The binder, a nanobody, covers a patch of the bacterial UPF0235 protein SAMN02745218_01748 formed mainly by the N-terminal strand and a helix near the C-terminus, along with adjoining loops. All structures and binding changes described here are a computational model's predictions, not observations.

Target sequence: MVFLREEKEAVVFKVRVQPRAARNELAGLHEDALKIRLTAPPVEGEANEALRVFLARLLGVPRSQVEIAAGQKGRSKLIRVKGIAAGRILSLLETTTGARNNG

Starting nanobody: QVQLVESVGGLVQPGDSLRLSCAASGPTFDRYSFAWFRQVPGKEREFVSHIGRGGRTIYADSVEGRFTISRDSAKRTVYLQMNTLAPEDTAAYYCAAFLAGDGRSPPAPVYLSWGQGTLVTVSS

Predicted complex (target, then binder):
């Protein structure tokens, strides 16, 4: 399952962060969120900035277009990305080995 | 490039089932992935279900176990079977199609097309 909203010029989705990982990666789904592994330490500001940088690179947008809309303090975050559509997120999930039917 | 036309929705009672269809016209149906979104007036369009080119499916948490997406290449049609409908499922339902471009770097572009939408009303 996945949480995803389409705004006029942005897409909104959930992320679940796993800090102190061996590498930065999209690791599929955790419940309705994209599971993101980060090498960054679990220091709130550092992990949040690492997440924005990783998502910007993954989605091909400037970092300024990636917003943590909610959940700055926790591992579960609501993300808004300007300049892409929901299809970009769904396409990534089709090709990620961890992205499977949770049926 | 692809044009999408949803079936007529309907007015149903809580607990009823309804099947939506989305006819896809244009080239290369099999190259597209499809999704259903829904929108309640005053809110953003929210994800309902997705079916990939290989037939893999993804659902929103709110519909998992009640809704089923499928595709039929021979009829060039995508379906959404909606069971155990409740008033909170009342929305305009939109079919969407997307095709990833054959890009190498940066991330490949994704082309997205929307249907016109169809209203499903579940009486309260």
């Amino acid at each position: 399952m996945v949480f995803l909203r389409e705004e006029k010029e942005a897409v909104v989705f959930k992320v679940r962060v796993q800090p102190r990982a061996a590498r930065n990666e999209l690791a599929g789904l955790h419940e309705d969120a994209l599971k993101i592994r980060l090498t960054a330490p679990p220091v709130e500001g550092e992990a949040n900035e690492a997440l924005r940088v990783f998502l910007a690179r993954l989605l091909g947008v400037p970092r300024s277009q990636v917003e943590i809309a909610a959940g700055q303090k926790g591992r579960s975050k609501l993300i808004r990305v300007k300049g892409i559509a929901a299809g970009r997120i769904l396409s990534l999930l089709e090709t990620t080995t961890g992205a499977r039917n949770n049926g | 490039q692809v044009q999408l036309v949803e079936s007529v929705g309907g007015l149903v009672q809580p607990g009823d089932s309804l099947r939506l269809s989305c006819a896809a016209s244009g080239p290369t149906f099999d190259r597209y992935s499809f999704a259903w979104f829904r929108q309640v007036p005053g809110k953003e369009r929210e994800f309902v279900s997705h079916i990939g080119r290989g037939g893999r499916t993804i659902y929103a948490d709110s519909v998992e176990g009640r809704f089923t997406i499928s595709r039929d290449s021979a009829k060039r049609t995508v379906y959404l079977q909606m069971n155990t409908l409740a008033p909170e499922d009342t929305a305009a339902y939109y079919c969407a199609a997307f095709l990833a471009g054959d890009g190498r770097s940066p991330p490949a572009p994704v082309y997205l097309s929307w249907g016109q939408g169809t209203l499903v009303t579940v009486s309260s």

Residues are numbered sequentially along each chain, not by an antibody scheme. At the outset, binder R45, F47 and Y59 form backbone hydrogen bonds with target E6, L4 and V2, respectively, while all three CDR loops meet the helix. Every edit is made in the binder, on the best design so far, called the template.

## Variant 1: G54D

G54 in CDR2 has no lasting contact with the target. G54D is predicted to make the binder neither tighter nor looser than the template, and is not kept. The aspartate also finds no partner, which may explain the indifference, although binder V110 loses its contact with target G87.

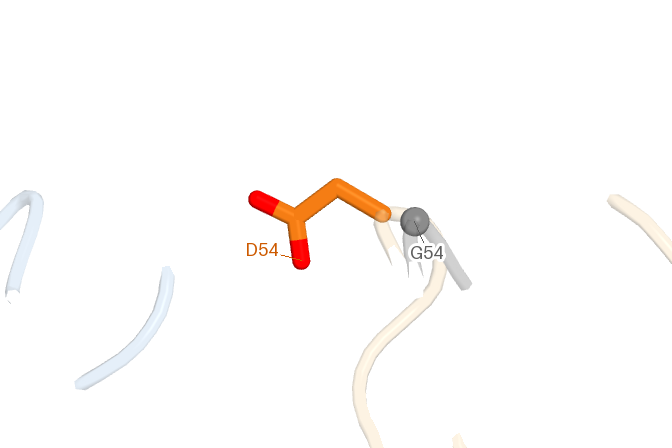
G54D, with the old side chain gray and the new one orange; target residues, blue in other close-ups, are too distant to appear. Only one of the repeated predictions is pictured each time, with dashes for its possible hydrogen bonds; only those that persist from model to model count as bonds in the text.

## Variant 2: G52S

G52 in CDR2 grazes target E94. Bearing G52S, the binder is predicted to bind less strongly, so the template stands. The variant cannot be placed reliably on the target, and the contacts offer no explanation.

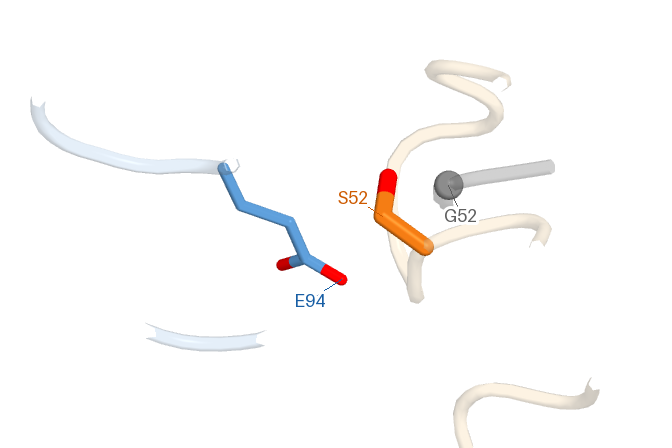
G52S beside target E94.

## Variant 3: H50I, T57S, F98Y, A108E

Binder H50 lies against target L90 and E94 and hydrogen-bonds to the latter, while binder F98 covers target G87 and L90. T57 and A108 only brush target N101 and R88, respectively. After H50I, T57S, F98Y and A108E, the binder is expected to bind more loosely, and the set is dropped. No dependable pose emerges. Isoleucine cannot supply the histidine's hydrogen bond, a possible cost, but no edit can be singled out.

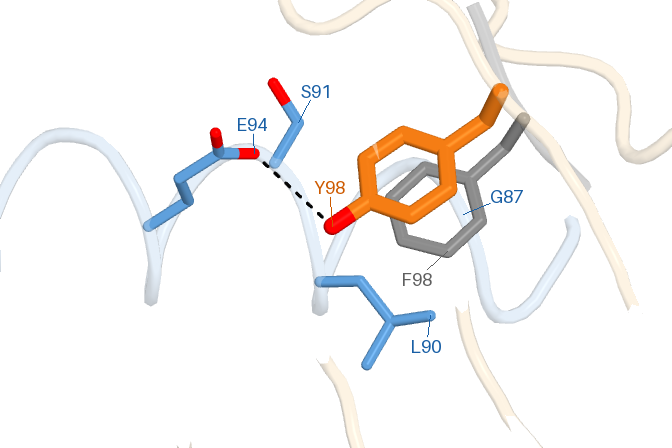
F98Y with target G87, L90, S91 and E94.

## Variant 4: S33G, H50K, R56L, P107K

Binder S33 and H50 both hydrogen-bond to target E94. R56 sits near the like charge of target R100, and P107 rests on target L59 and G60. If S33G, H50K, R56L and P107K are applied, predicted binding falls sharply, and none is kept. The new contacts are uncertain. Replacing both hydrogen-bonding residues may outweigh any relief of charge repulsion.

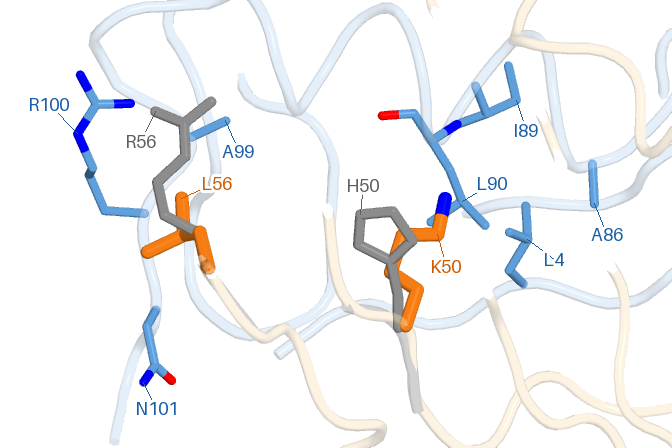
R56L and H50K, overlaid on the template's pose, with target residues including L4, A86, L90 and R100.

## Variant 5: F98D

The ring of F98 in CDR3 lies over target G87 and L90. F98D is predicted to make the binder far looser than the template and is discarded. No reliable pose is found. The target's glycine probably leaves a flat spot on the helix that suits a ring, whereas aspartate would cover little of it and bring a charge next to leucine.

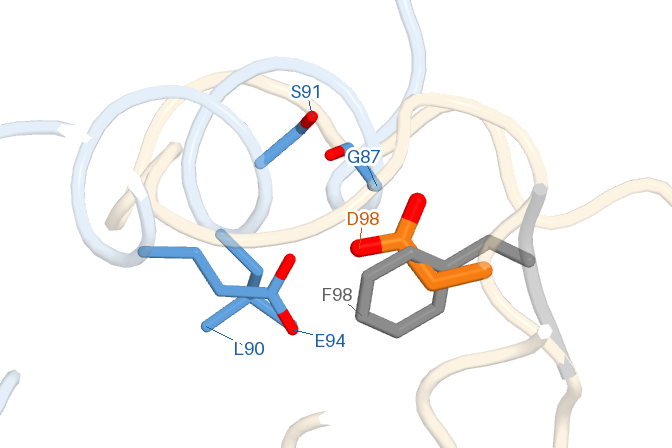
F98D, overlaid on the template's pose, with target G87, L90, S91 and E94.

## Variant 6: P109A

P109 in CDR3 makes no persistent target contact. With P109A, the binder is computed to bind less strongly, so proline stays. The variant's placement is unsure. Proline restricts the backbone and may help present neighboring V110 to the target helix.

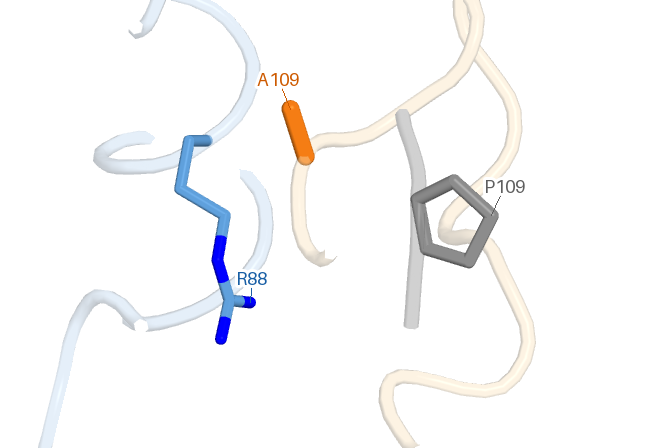
P109A near target R88.

## Variant 7: R56H

R56 in CDR2 lies close to target R100, another positive residue. After R56H, the binder is expected to bind as before, and the template is unchanged. The histidine skims target T97 and G98. Elsewhere, binder L112 settles onto target G87 and binder P107 leaves target G60. The repulsion between the arginines seems to cost little.

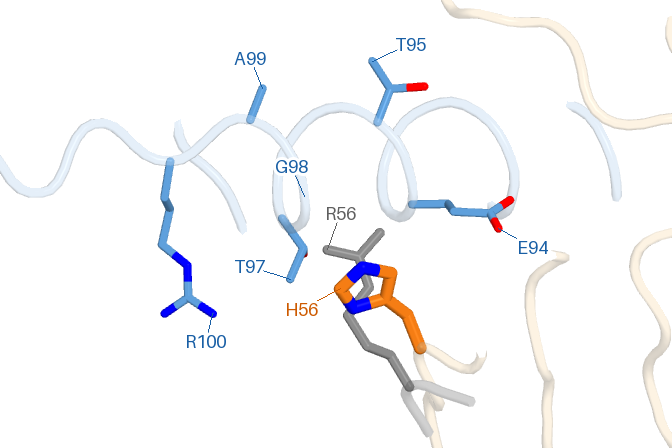
R56H with target E94, T95 and T97 through R100.

## Variant 8: P109D

P109, which has no steady partner on the target, now becomes aspartate. With P109D applied, predicted binding goes down, and the edit is dropped. The complex is too uncertain to yield contacts. Any attraction to nearby target R88 apparently fails to make up for losing the proline.

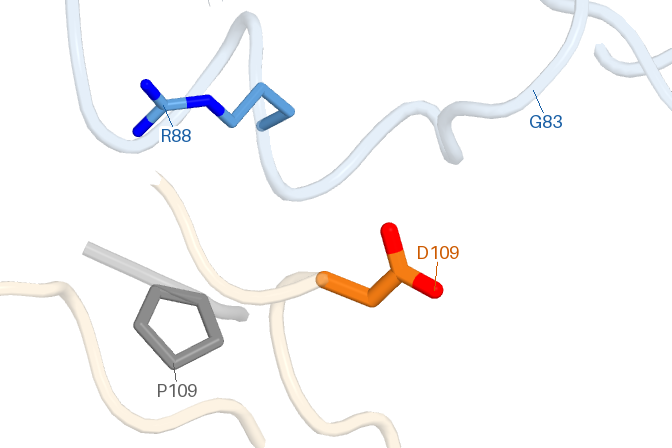
P109D near target G83 and R88.

## Variant 9: P109N

The same noncontacting proline is exchanged for a neutral, polar asparagine. P109N makes the modelled binder much looser than the template and is not kept. Again there is no trustworthy pose. Losses with alanine, aspartate and asparagine alike suggest that proline shapes the loop, though they do not explain why asparagine fares worst.

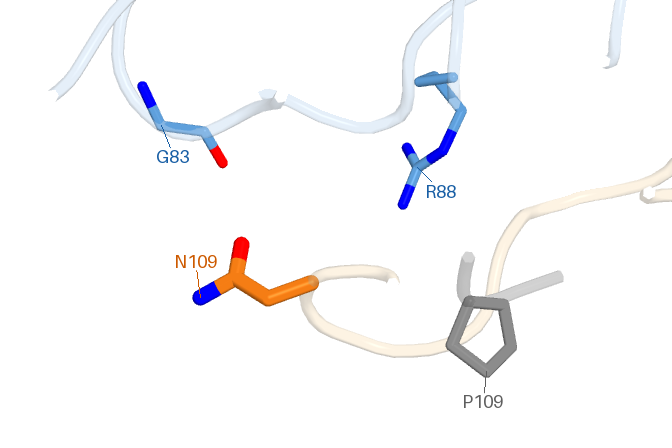
P109N, overlaid on the template's pose, near target G83 and R88.

## Variant 10: G52S, G54D, P106L, L112M

Binder G52 lightly touches target E94, and L112 brushes target E6 and A85, while G54 and P106 have no stable contacts. Bearing G52S, G54D, P106L and L112M, the binder is predicted to bind far more strongly. This variant becomes the template, carrying all four edits forward.

S52 now packs against target E94 and M112 against target G87, while D54 and L106 remain unengaged. A flexible methionine may fit the flat helix surface better than branched leucine, but no variant isolates it. Since G52S alone is unfavorable and G54D alone neutral, the gain presumably depends on the CDR3 edits or on the combination.

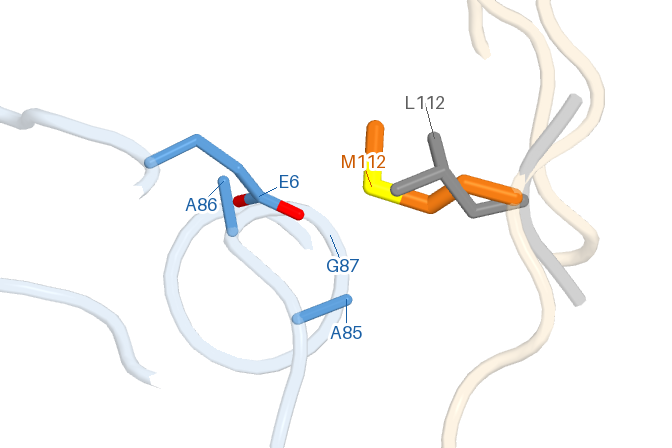
L112M with target E6, A85, A86 and G87.

## Variant 11: V110N

V110 in CDR3 sits against target G87 and R88. After V110N, the binder is expected to bind much more loosely, so valine stays. No pose is well supported. Asparagine is similar in size, but its amide probably gives up water without finding good partners in a spot suited to nonpolar packing.

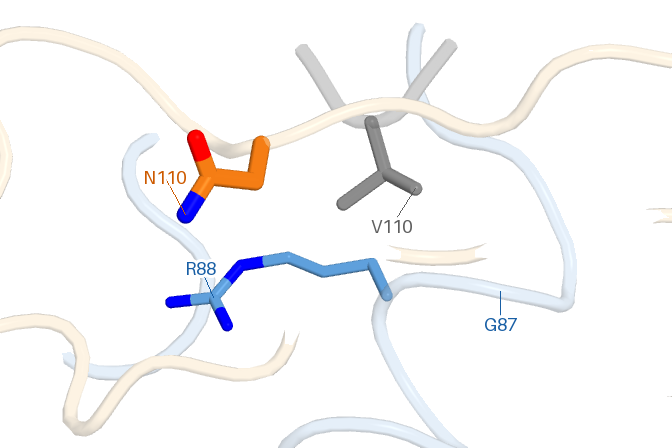
V110N with target G87 and R88.

## Variant 12: S33G, R56K, F98Y, G101P

In this template, binder S33 hydrogen-bonds to target E94, and R56 to that residue's backbone. F98 covers target G87, L90 and S91, and G101 grazes target S91 and T95. If S33G, R56K, F98Y and G101P are applied, computed binding drops steeply, and the template stands.

Y98 keeps the ring's packing and adds a hydrogen bond to target E94, P101 meets target S91, and binder I58 reaches target M1. However, G33 and K56 lose the hydrogen bonds of their predecessors, and binder H50 loses both its bond and its packing with target E94. The new contacts seem a poor exchange for the original arrangement around that glutamate, though the edits' effects cannot be separated.

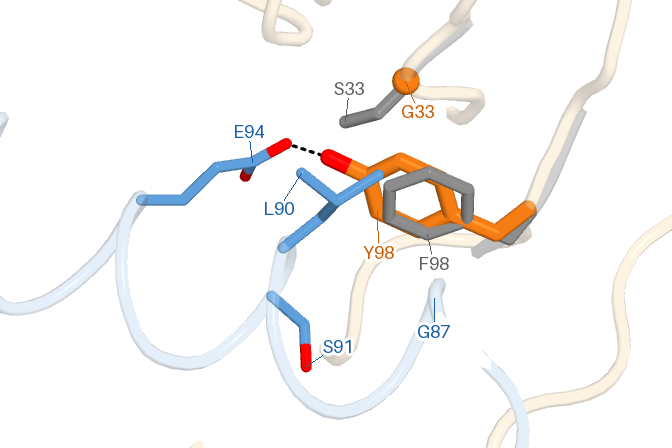
F98Y and S33G with target G87, L90, S91 and E94.

## Variant 13: I58S

I58 in CDR2 spans target V2 and L93, linking the N-terminal segment with the helix. I58S is predicted to make a far looser binder than the template and is discarded. The variant has no convincing placement. Serine is probably too small and polar to fill this hydrophobic junction.

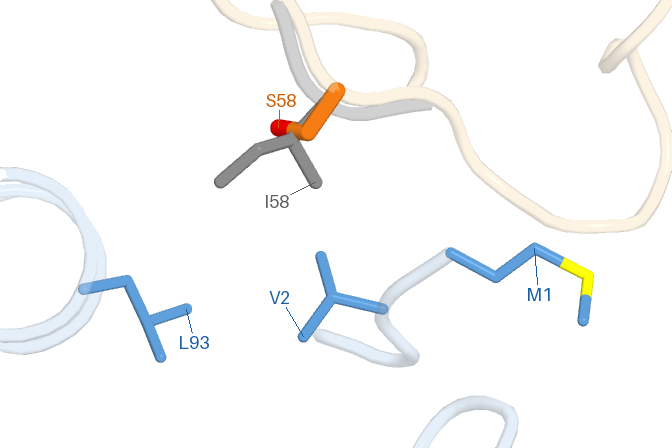
I58S, overlaid on the template's pose, with target M1, V2 and L93.

## Variant 14: Y59L, A100G, G101A, V110F

Binder Y59 pairs its backbone with target V2, and V110 rests on target G87 and R88. A100 brushes target S91 and E94, and G101 target S91 and T95. Bearing Y59L, A100G, G101A and V110F, the binder is computed to bind far less strongly, and the set is dropped. Its pose is unresolved. Phenylalanine might crowd the helix, or the new glycine might loosen CDR3, but neither is tested alone.

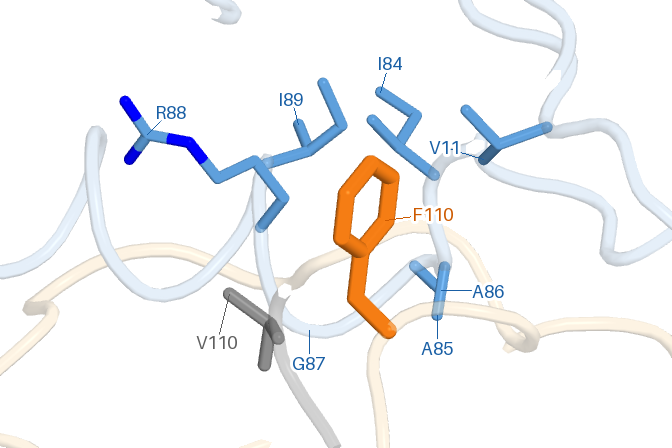
V110F, overlaid on the template's pose, with target V11 and I84 through I89.

## Variant 15: A35W, R56Q, A108Y, M112Y

Binder A35 and A108 just reach target L90 and R88, respectively. R56 bonds to the backbone of target E94, and M112 lies on target G87. After A35W, R56Q, A108Y and M112Y, the binder is expected to bind much more loosely, so none is kept. No contacts can be assigned with confidence. Three added aromatic side chains may be more bulk than this close interface accepts.

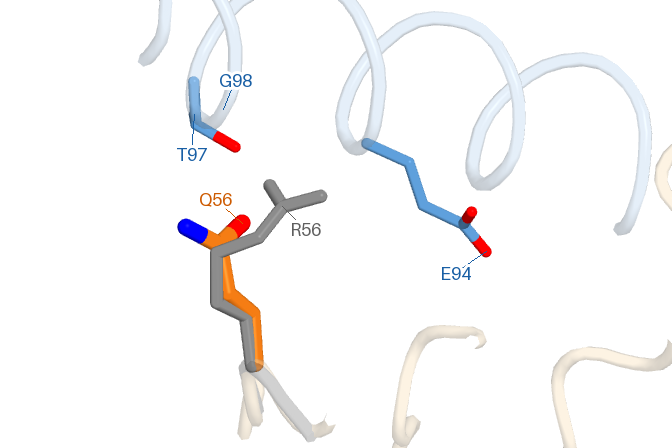
R56Q, overlaid on the template's pose, with target E94, T97 and G98.

## Variant 16: G103D

G103 in CDR3 makes glancing contact with target T95. If G103D is applied, predicted binding goes far down, and glycine stays. The aspartate finds no steady partner, and binder H50 loses its hydrogen bond to target E94. The loop may need glycine's backbone freedom, or extra negative charge may be unwelcome near that glutamate.

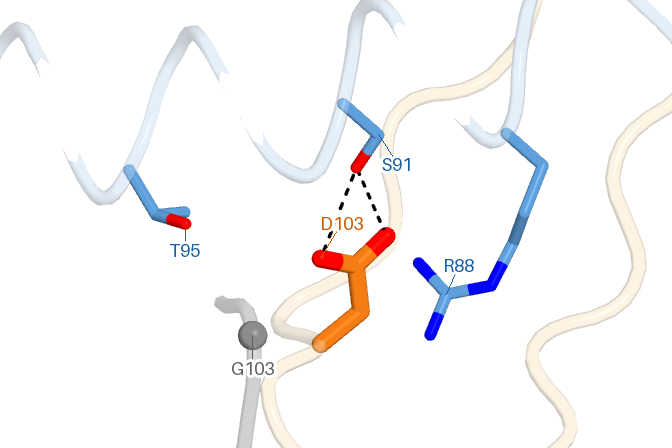
G103D with target R88, S91 and T95.

## Variant 17: A100P

A100 in CDR3 lightly touches target S91 and E94. A100P is predicted to make the binder tighter and is carried into the template. Proline touches the same residues just as lightly, while binder I58 gains contact with target M1. With local contacts unchanged, the benefit may come from stiffening CDR3 in its bound shape.

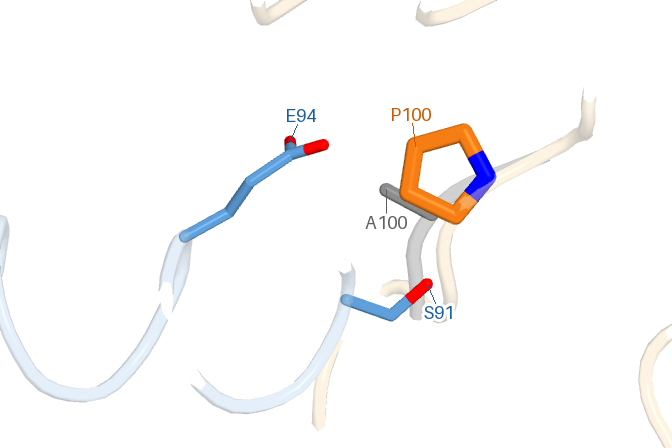
A100P with target S91 and E94.

## Variant 18: G101A

G101 in CDR3 skims target S91 and T95. Bearing G101A, the binder has about the same predicted binding strength, and the edit is not kept. A101 makes a backbone hydrogen bond to target S91. There seems to be room for a methyl group, and the new bond may merely replace one to water.

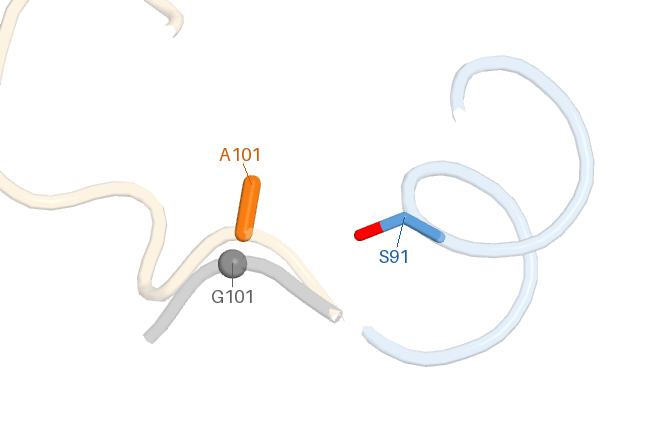
G101A beside target S91.

## Variant 19: D102P

D102 in CDR3 has no sustained target contact. After D102P, the binder is expected to bind as before, leaving the template unchanged. Proline is equally unengaged, suggesting that neither charge nor flexibility matters much here.

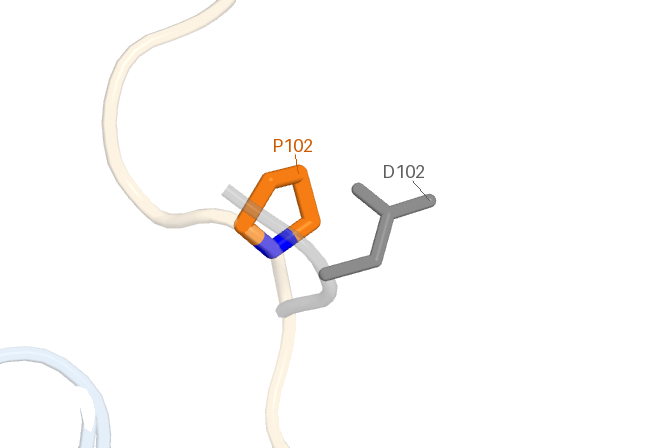
D102P, with no target residue near enough to be drawn.

## The resulting design and what the target favors

The best design overall is variant 17, which carries G52S, G54D, A100P, P106L and L112M. It is predicted to bind far better than the starting nanobody, and its interface is modelled with confidence.

Final sequence: QVQLVESVGGLVQPGDSLRLSCAASGPTFDRYSFAWFRQVPGKEREFVSHISRDGRTIYADSVEGRFTISRDSAKRTVYLQMNTLAPEDTAAYYCAAFLPGDGRSLPAPVYMSWGQGTLVTVSS

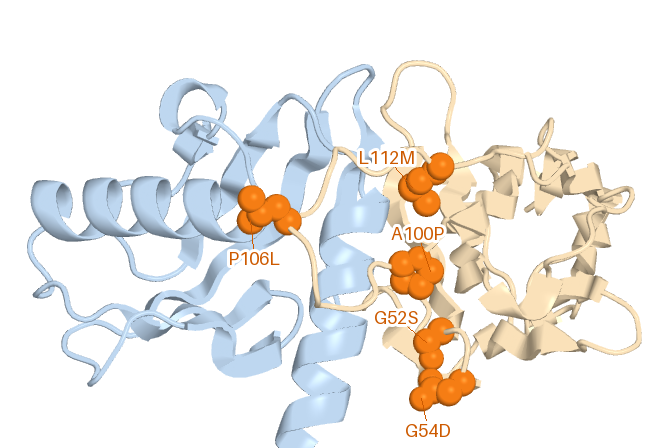
The whole final complex, with the target pale blue, the binder pale orange and side chains that differ from the start as orange spheres.

The predictions favor a binder that pairs its backbone with the target's N-terminal segment and covers the adjacent helix with nonpolar side chains. Binder R45, F47 and Y59 provide the pairing, and F37 and F47 add packing, although these framework residues and R45 go untested. Single edits give the clearest support for an aromatic ring at binder position 98 over target G87 and L90, a compact hydrophobic residue at 110 against target G87 and R88, and an aliphatic one at 58 between target V2 and L93.

Target E94 appears to be the polar anchor, best served by hydrogen bonds from binder S33 and H50. Binder S52 and M112 add packing on the helix, but are favored only as part of their joint change with D54 and L106.

Within CDR3, the predictions favor proline at 100 and 109 and glycine at 103, probably for loop shape, while binder positions 54, 56, 101 and 102 tolerate the single edits tried. They disfavor small polar or charged replacements at the hydrophobic contacts, combinations that disturb the partners of target E94, and several bulky additions at once along the helix.